The target was a helix-turn-helix transcriptional regulator from Bacillales.

Target sequence: MDNKKPFYKLKGYLAENGIKQRDLAKQIGMSEVSLSQKINRAGSTFTIDEVKKICEVLGISADDFFLTQSFQKWEKKVV

Starting antibody Fv, numbered sequentially along each chain: VH: QITLKESGPTLVKPTQTLTLTCTFSGFSLNKPLLGVSWIRQPPGKALEWLASIYLRDTKFYNPSLKSRLTVTKDTSKNQVVLTMTNMDPVDTATYYCARNISTYFDYWGQGTLVTVSS VL: DIQMTQSPSSLSTSVGDRVTITCRASQDIRDELAWYQQKPGKAPKLLIYDADTLESGVASRFSGSGSGTDFTFTISSLQPEDVATYFCQQHAKLPATFGQGTKLEIK

Every structure and effect on binding described here was a computer prediction, plausible perhaps, but never measured.

## Variant 1: two aromatics and an acid

Heavy Y54L and F60L replaced two rings resting on target Q27, which the tyrosine also hydrogen-bonded. Light D50S removed salt bridges to target K20 and R22. Predicted affinity was essentially unchanged, and the start remained the running best.

Both leucines only grazed Q27, and the serine had no lasting partner. New contacts from heavy R56, S102 and T103 may have compensated.

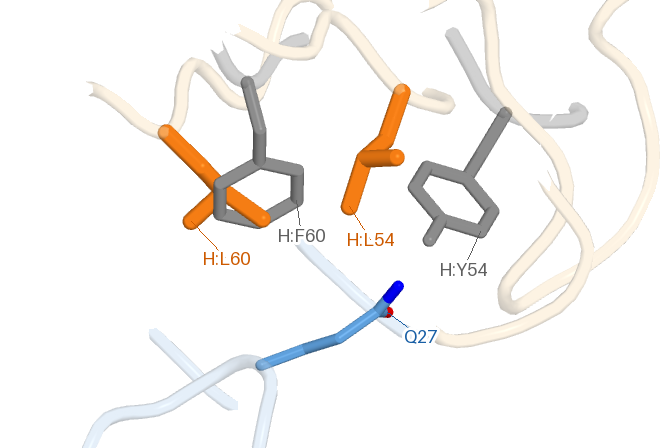
Heavy Y54L and F60L beside target Q27, with old side chains gray, new ones orange and target residues blue. Only one of the repeated predictions is pictured each time, with dashes for its possible hydrogen bonds; the text goes by what most predictions agree on, which may be fewer bonds.

## Variant 2: heavy 54 and 60, light 31

Heavy Y54N and F60K changed the same two partners of target Q27, while light D31W replaced an aspartate paired with target R22. The combination was computed to be strongly unfavorable.

No reliable binding pose emerged. Losing both rings and a salt bridge may have been too much, but no single swap could be blamed.

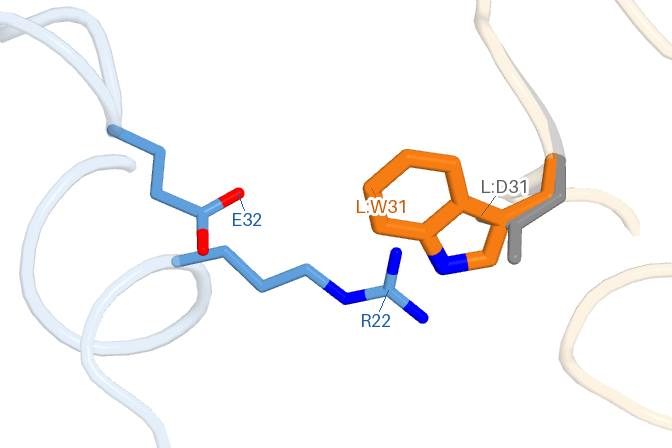
Light D31W, overlaid on the earlier pose, near target R22 and E32.

## Variant 3: two threonines and an arginine

Heavy T58V and T103F replaced threonines that skimmed the target, the first at E56 and V57, the second at K26. Light R30S removed an arginine that paired with target E32 but sat near the positive R22. This variant was superior by the score and became the running best.

Heavy V58 settled against target E56, and heavy F103 against K26 and Q27, while light S30 brushed R22. Target K26 also gained hydrogen bonds from heavy S102 and packing from light E32. Fuller packing and less repulsion probably helped, though their shares could not be separated.

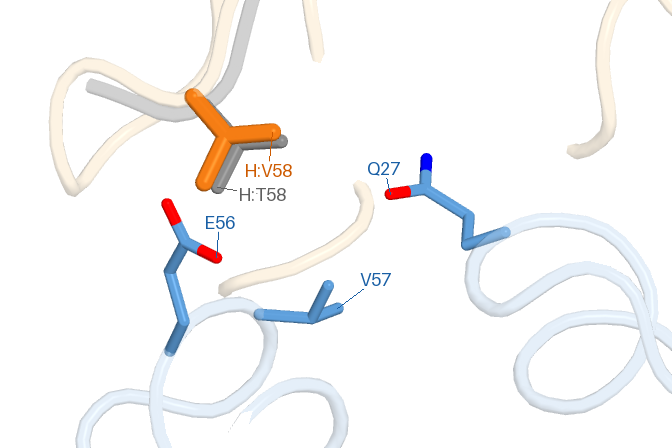
Heavy T58V with target Q27, E56 and V57.

## Variant 4: heavy 103

Heavy F103D put an acid in place of the ring lying against target K26 and Q27. Predicted affinity was lower than for the running best.

The aspartate formed a salt bridge with K26, but that lysine lost its backbone hydrogen bond with heavy S102 and its packing with light E32. Lysine has a long hydrocarbon stem, and covering it apparently mattered more here than pairing its charge again.

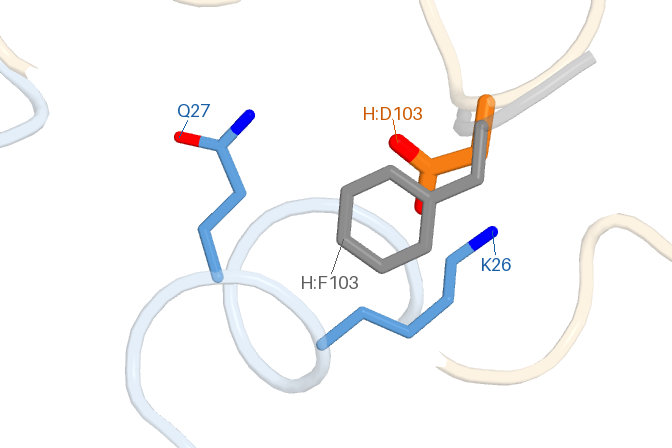
Heavy F103D with target K26 and Q27.

## Variant 5: light 91

Light H91V changed a residue linked to target K26 by a backbone hydrogen bond. By the score, the result was inferior.

That bond survived, but K26 lost its hydrogen bonds with heavy S102 and its packing with light E32. The histidine may have helped position those neighbors.

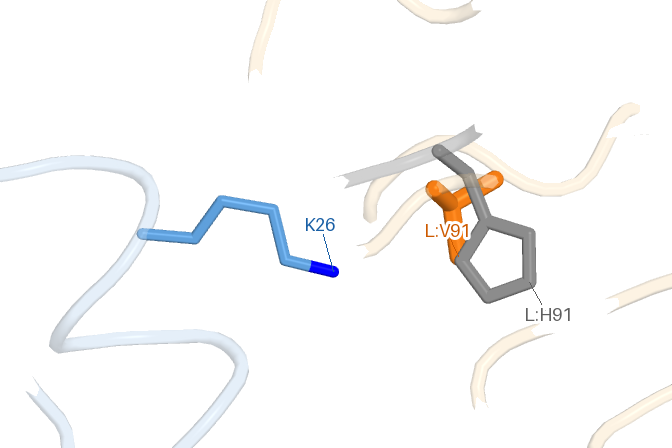
Light H91V beside target K26.

## Variant 6: heavy 33 and 102, light 32

Heavy L33Y enlarged a leucine nestled against target I19, D23 and Q27. Heavy S102E replaced a serine hydrogen-bonded to target D23 and K26, and light E32R reversed a charge paired with target R22 and K26. Predicted affinity was far lower.

The complex could not be modelled confidently. Repulsion was a plausible cause, with glutamate introduced near an acid and arginine near two bases, and the tyrosine may have added crowding.

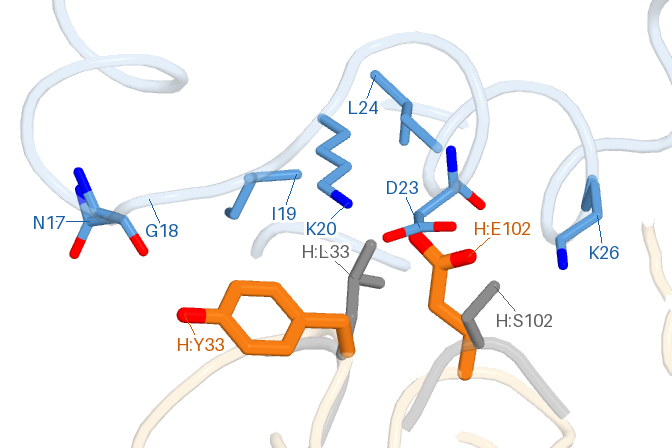
Heavy L33Y and S102E, overlaid on the earlier pose, near target I19, D23 and K26.

## Variant 7: heavy 54

Heavy Y54P removed the tyrosine that leaned on and hydrogen-bonded to target Q27. The swap was computed to be unfavorable.

Proline scarcely reached Q27, and heavy S102 and light E32 each lost a contact with target K26. Since leucine had been tolerated in variant 1, albeit with other swaps, proline's constraint on the backbone may have contributed.

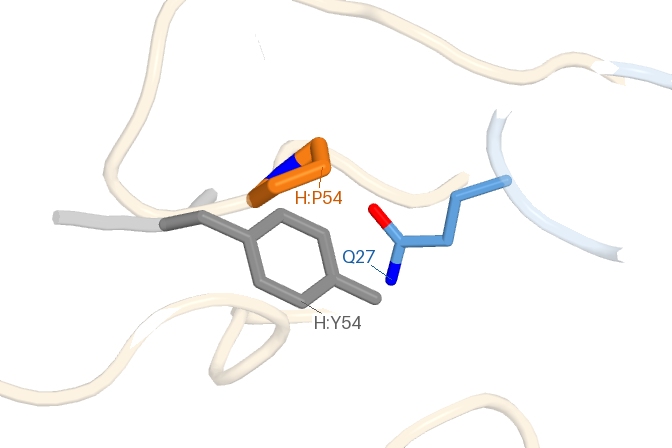
Heavy Y54P beside target Q27.

## Variant 8: heavy 102

Heavy S102K placed a long, positive side chain where serine had hydrogen-bonded to target D23 and K26. It was far inferior to the running best by the score.

No dependable pose was obtained. Lysine might have paired with D23, but it probably lacked room and was repelled by K26.

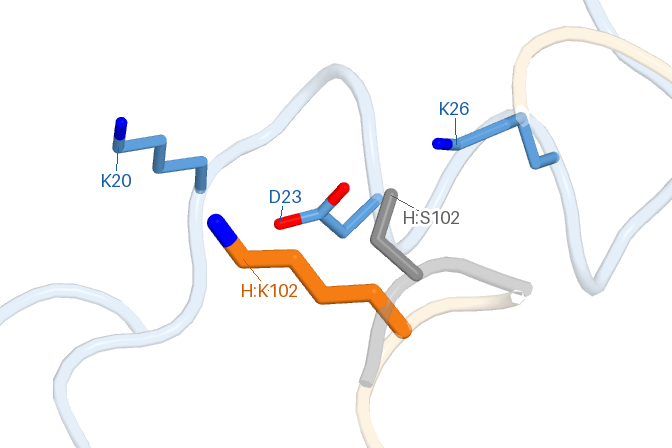
Heavy S102K with target K20, D23 and K26.

## Variant 9: heavy 102, light 50 and 91

Heavy S102G removed the hydroxyl serving target D23 and K26. Light D50E lengthened an acid paired with target R22, and light H91V again altered a backbone partner of K26. Together they were computed to be highly unfavorable.

The binding pose was uncertain. H91V had been detrimental alone, and glycine's missing side chain and greater flexibility could have deepened the loss.

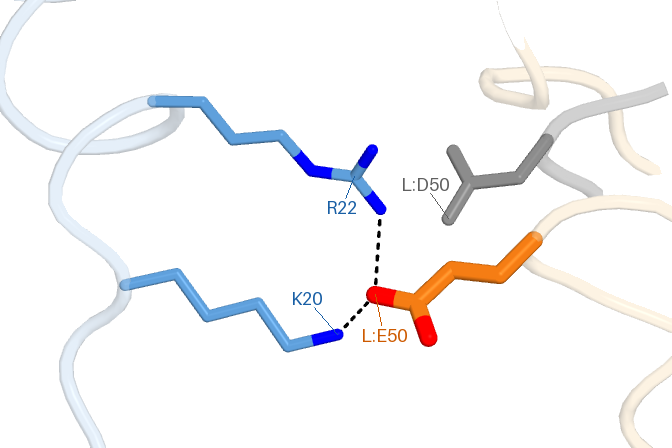
Light D50E with target K20 and R22.

## Variant 10: heavy 54 and 101, light 92

Heavy Y54N shortened a partner of target Q27, heavy I101K changed a residue without stable target contacts, and light A92S changed one just within reach of target K26. The variant was level with the running best by the score and was not kept.

Asparagine preserved a hydrogen bond to Q27, and heavy L33 added a backbone one, which may have offset the missing ring. The other two positions stayed peripheral. This suggested that Y54N alone did not explain variant 2.

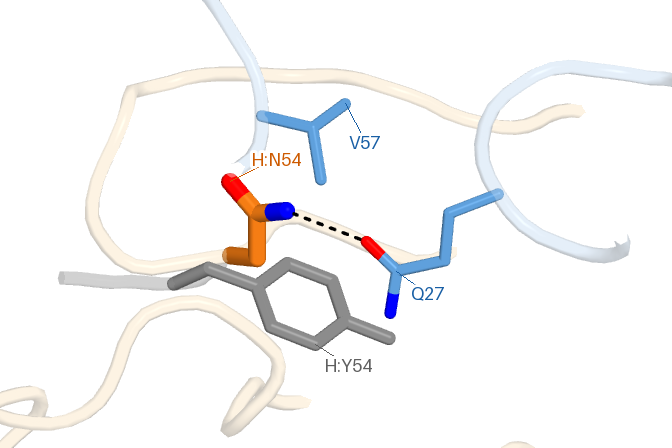
Heavy Y54N with target Q27 and V57.

## Variant 11: light 32

Light E32D trimmed one carbon from a glutamate that both packed against and formed salt bridges with target R22 and K26. Predicted affinity came out lower.

Both salt bridges persisted, but the packing disappeared, as did the backbone bond between heavy S102 and K26. The position seemed to need length as well as charge.

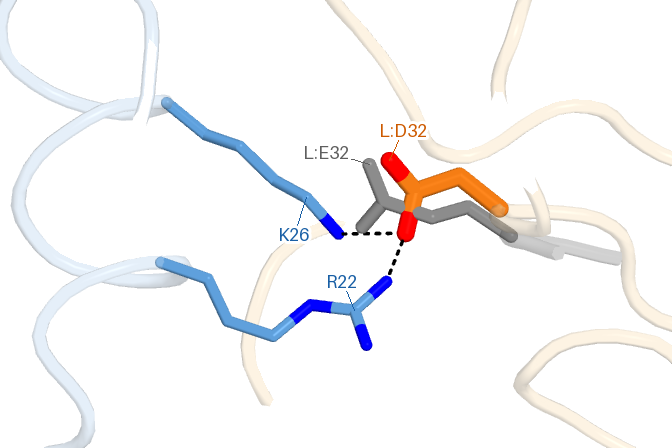
Light E32D with target R22 and K26.

## Variant 12: heavy 56

Heavy R56W replaced an arginine resting against G59 in a target loop. The swap was computed to be favorable and joined the running best.

Tryptophan lay against both L58 and G59 of the target and hydrogen-bonded to the L58 backbone. Its broad ring and NH donor likely suited a patch offering both nonpolar surface and exposed backbone.

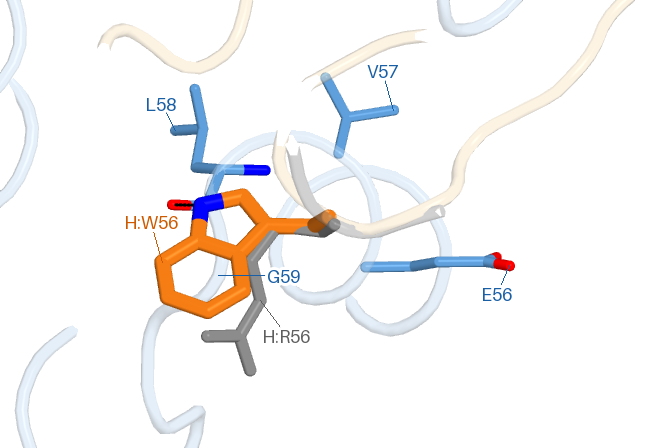
Heavy R56W with target E56, V57, L58 and G59.

## Variant 13: heavy 60

Heavy F60R exchanged the phenylalanine lying against target Q27 for arginine. Predicted affinity was higher, making this the new running best.

Arginine hydrogen-bonded to both the side chain and the backbone of Q27. Phenylalanine could supply neither bond, which probably explained the gain.

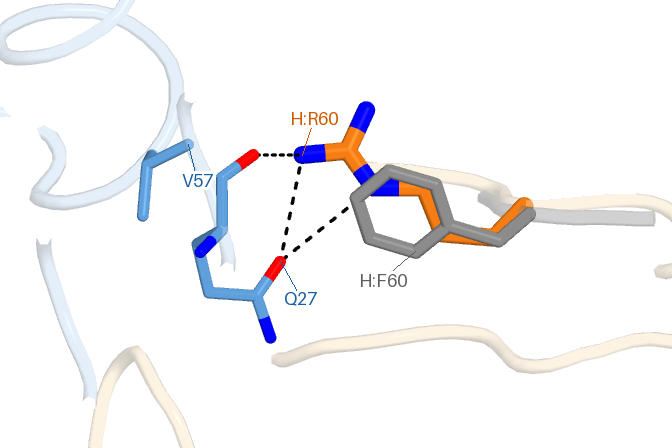
Heavy F60R with target Q27 and V57.

## Variant 14: light 30

Light S30N replaced a serine that by now hydrogen-bonded to target R22. It was computed to be about neutral, and serine was retained.

Asparagine made only glancing contact. The lost bond may have mattered little because three light-chain acids already engaged R22.

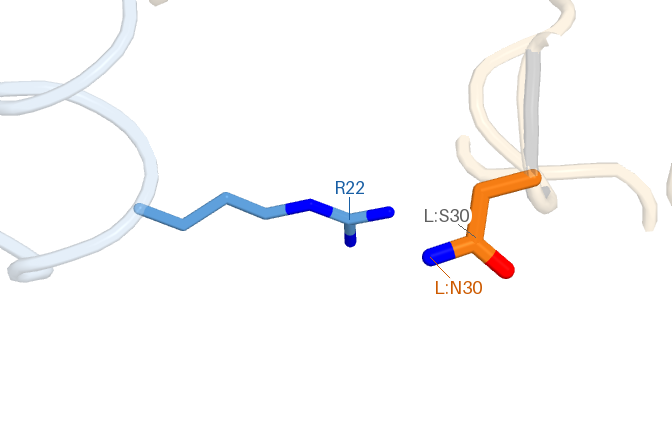
Light S30N beside target R22, with the old binder overlaid on the new pose.

## Variant 15: heavy 54 and 56, light 91

Heavy Y54T removed the ring on target Q27, heavy W56L removed the one on target L58 and G59, and light H91E acidified a backbone partner of target K26. Predicted affinity was much lower.

Threonine lost steady contact with the target, and leucine kept only the packing on L58. Glutamate retained the backbone bond to K26 without adding a salt bridge, while heavy S102 lost its own backbone bond there. These losses probably accumulated.

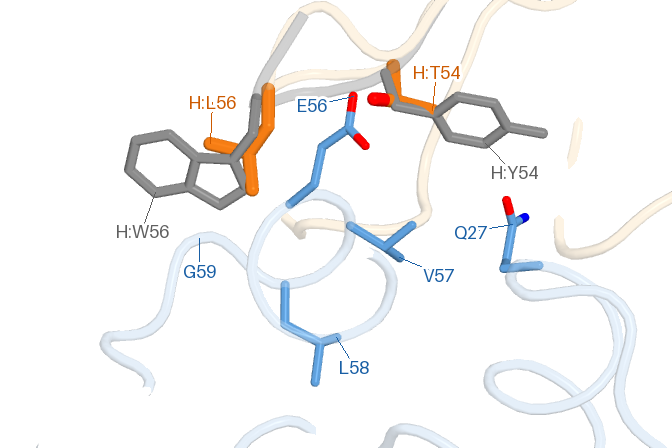
Heavy W56L and Y54T with target Q27, L58 and G59.

## Variant 16: heavy 32, 33 and 54

Heavy P32G removed a proline touching target I19 and L58, and heavy L33V shortened the leucine against target I19, D23 and Q27. Heavy Y54F took the hydroxyl from a hydrogen-bond partner of Q27. By the score, the variant was markedly inferior.

With no trustworthy pose, contacts could not explain the result. Less nonpolar cover over I19 and a looser loop were plausible causes.

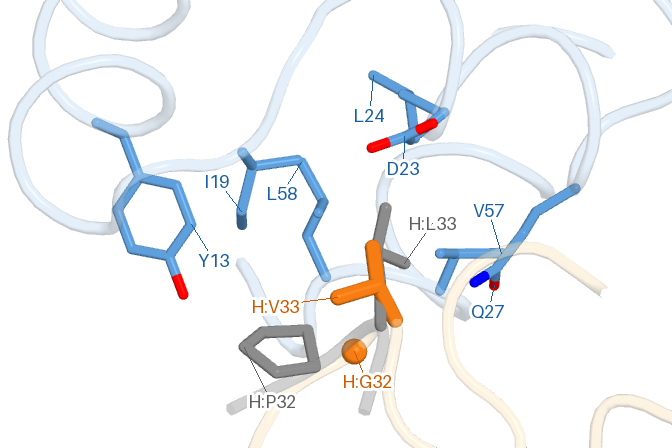
Heavy L33V and P32G with target I19, D23, Q27 and L58.

## The resulting design

Variant 13 was the best overall, with far higher predicted affinity than the start and a confidently modelled interface. It carried heavy R56W, T58V, F60R and T103F, plus light R30S.

Final sequence: VH: QITLKESGPTLVKPTQTLTLTCTFSGFSLNKPLLGVSWIRQPPGKALEWLASIYLWDVKRYNPSLKSRLTVTKDTSKNQVVLTMTNMDPVDTATYYCARNISFYFDYWGQGTLVTVSS VL: DIQMTQSPSSLSTSVGDRVTITCRASQDISDELAWYQQKPGKAPKLLIYDADTLESGVASRFSGSGSGTDFTFTISSLQPEDVATYFCQQHAKLPATFGQGTKLEIK

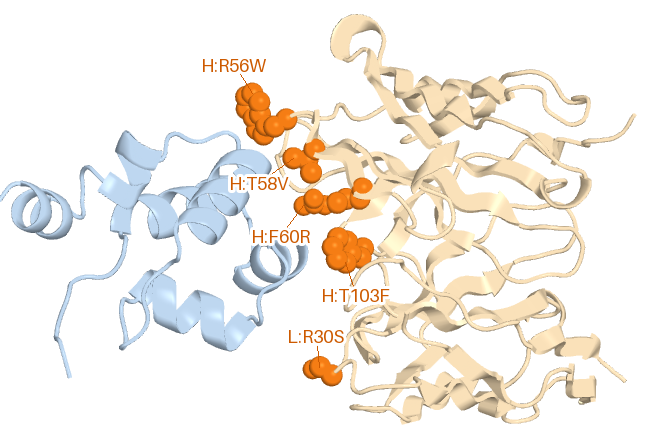
The final complex, with the target pale blue, the binder pale orange and side chains that differ from the start as orange spheres.

## What the predictions favored

At target R22 and K26, the predictions favored acids at light 31, 32 and 50, with glutamate's reach at 32. A small neutral residue suited light 30, and histidine suited light 91. Heavy 102 did best as a small hydrogen-bonding serine, and heavy 103 as an aromatic ring over K26 and Q27.

On the target surface around I19 and V57 to G59, the favored design used nonpolar heavy P32, L33, W56 and V58. Target Q27 was best served by hydrogen-bond donors: arginine at heavy 60 and tyrosine at heavy 54, although leucine and asparagine were tolerated there in combinations.

The predictions argued against lysine at heavy 102, proline at heavy 54 and, less certainly, a reversed charge at light 32 or smaller residues at heavy 32 and 33. They also disfavored loosening the packing and hydrogen bonds around target K26, even when a salt bridge was kept or gained.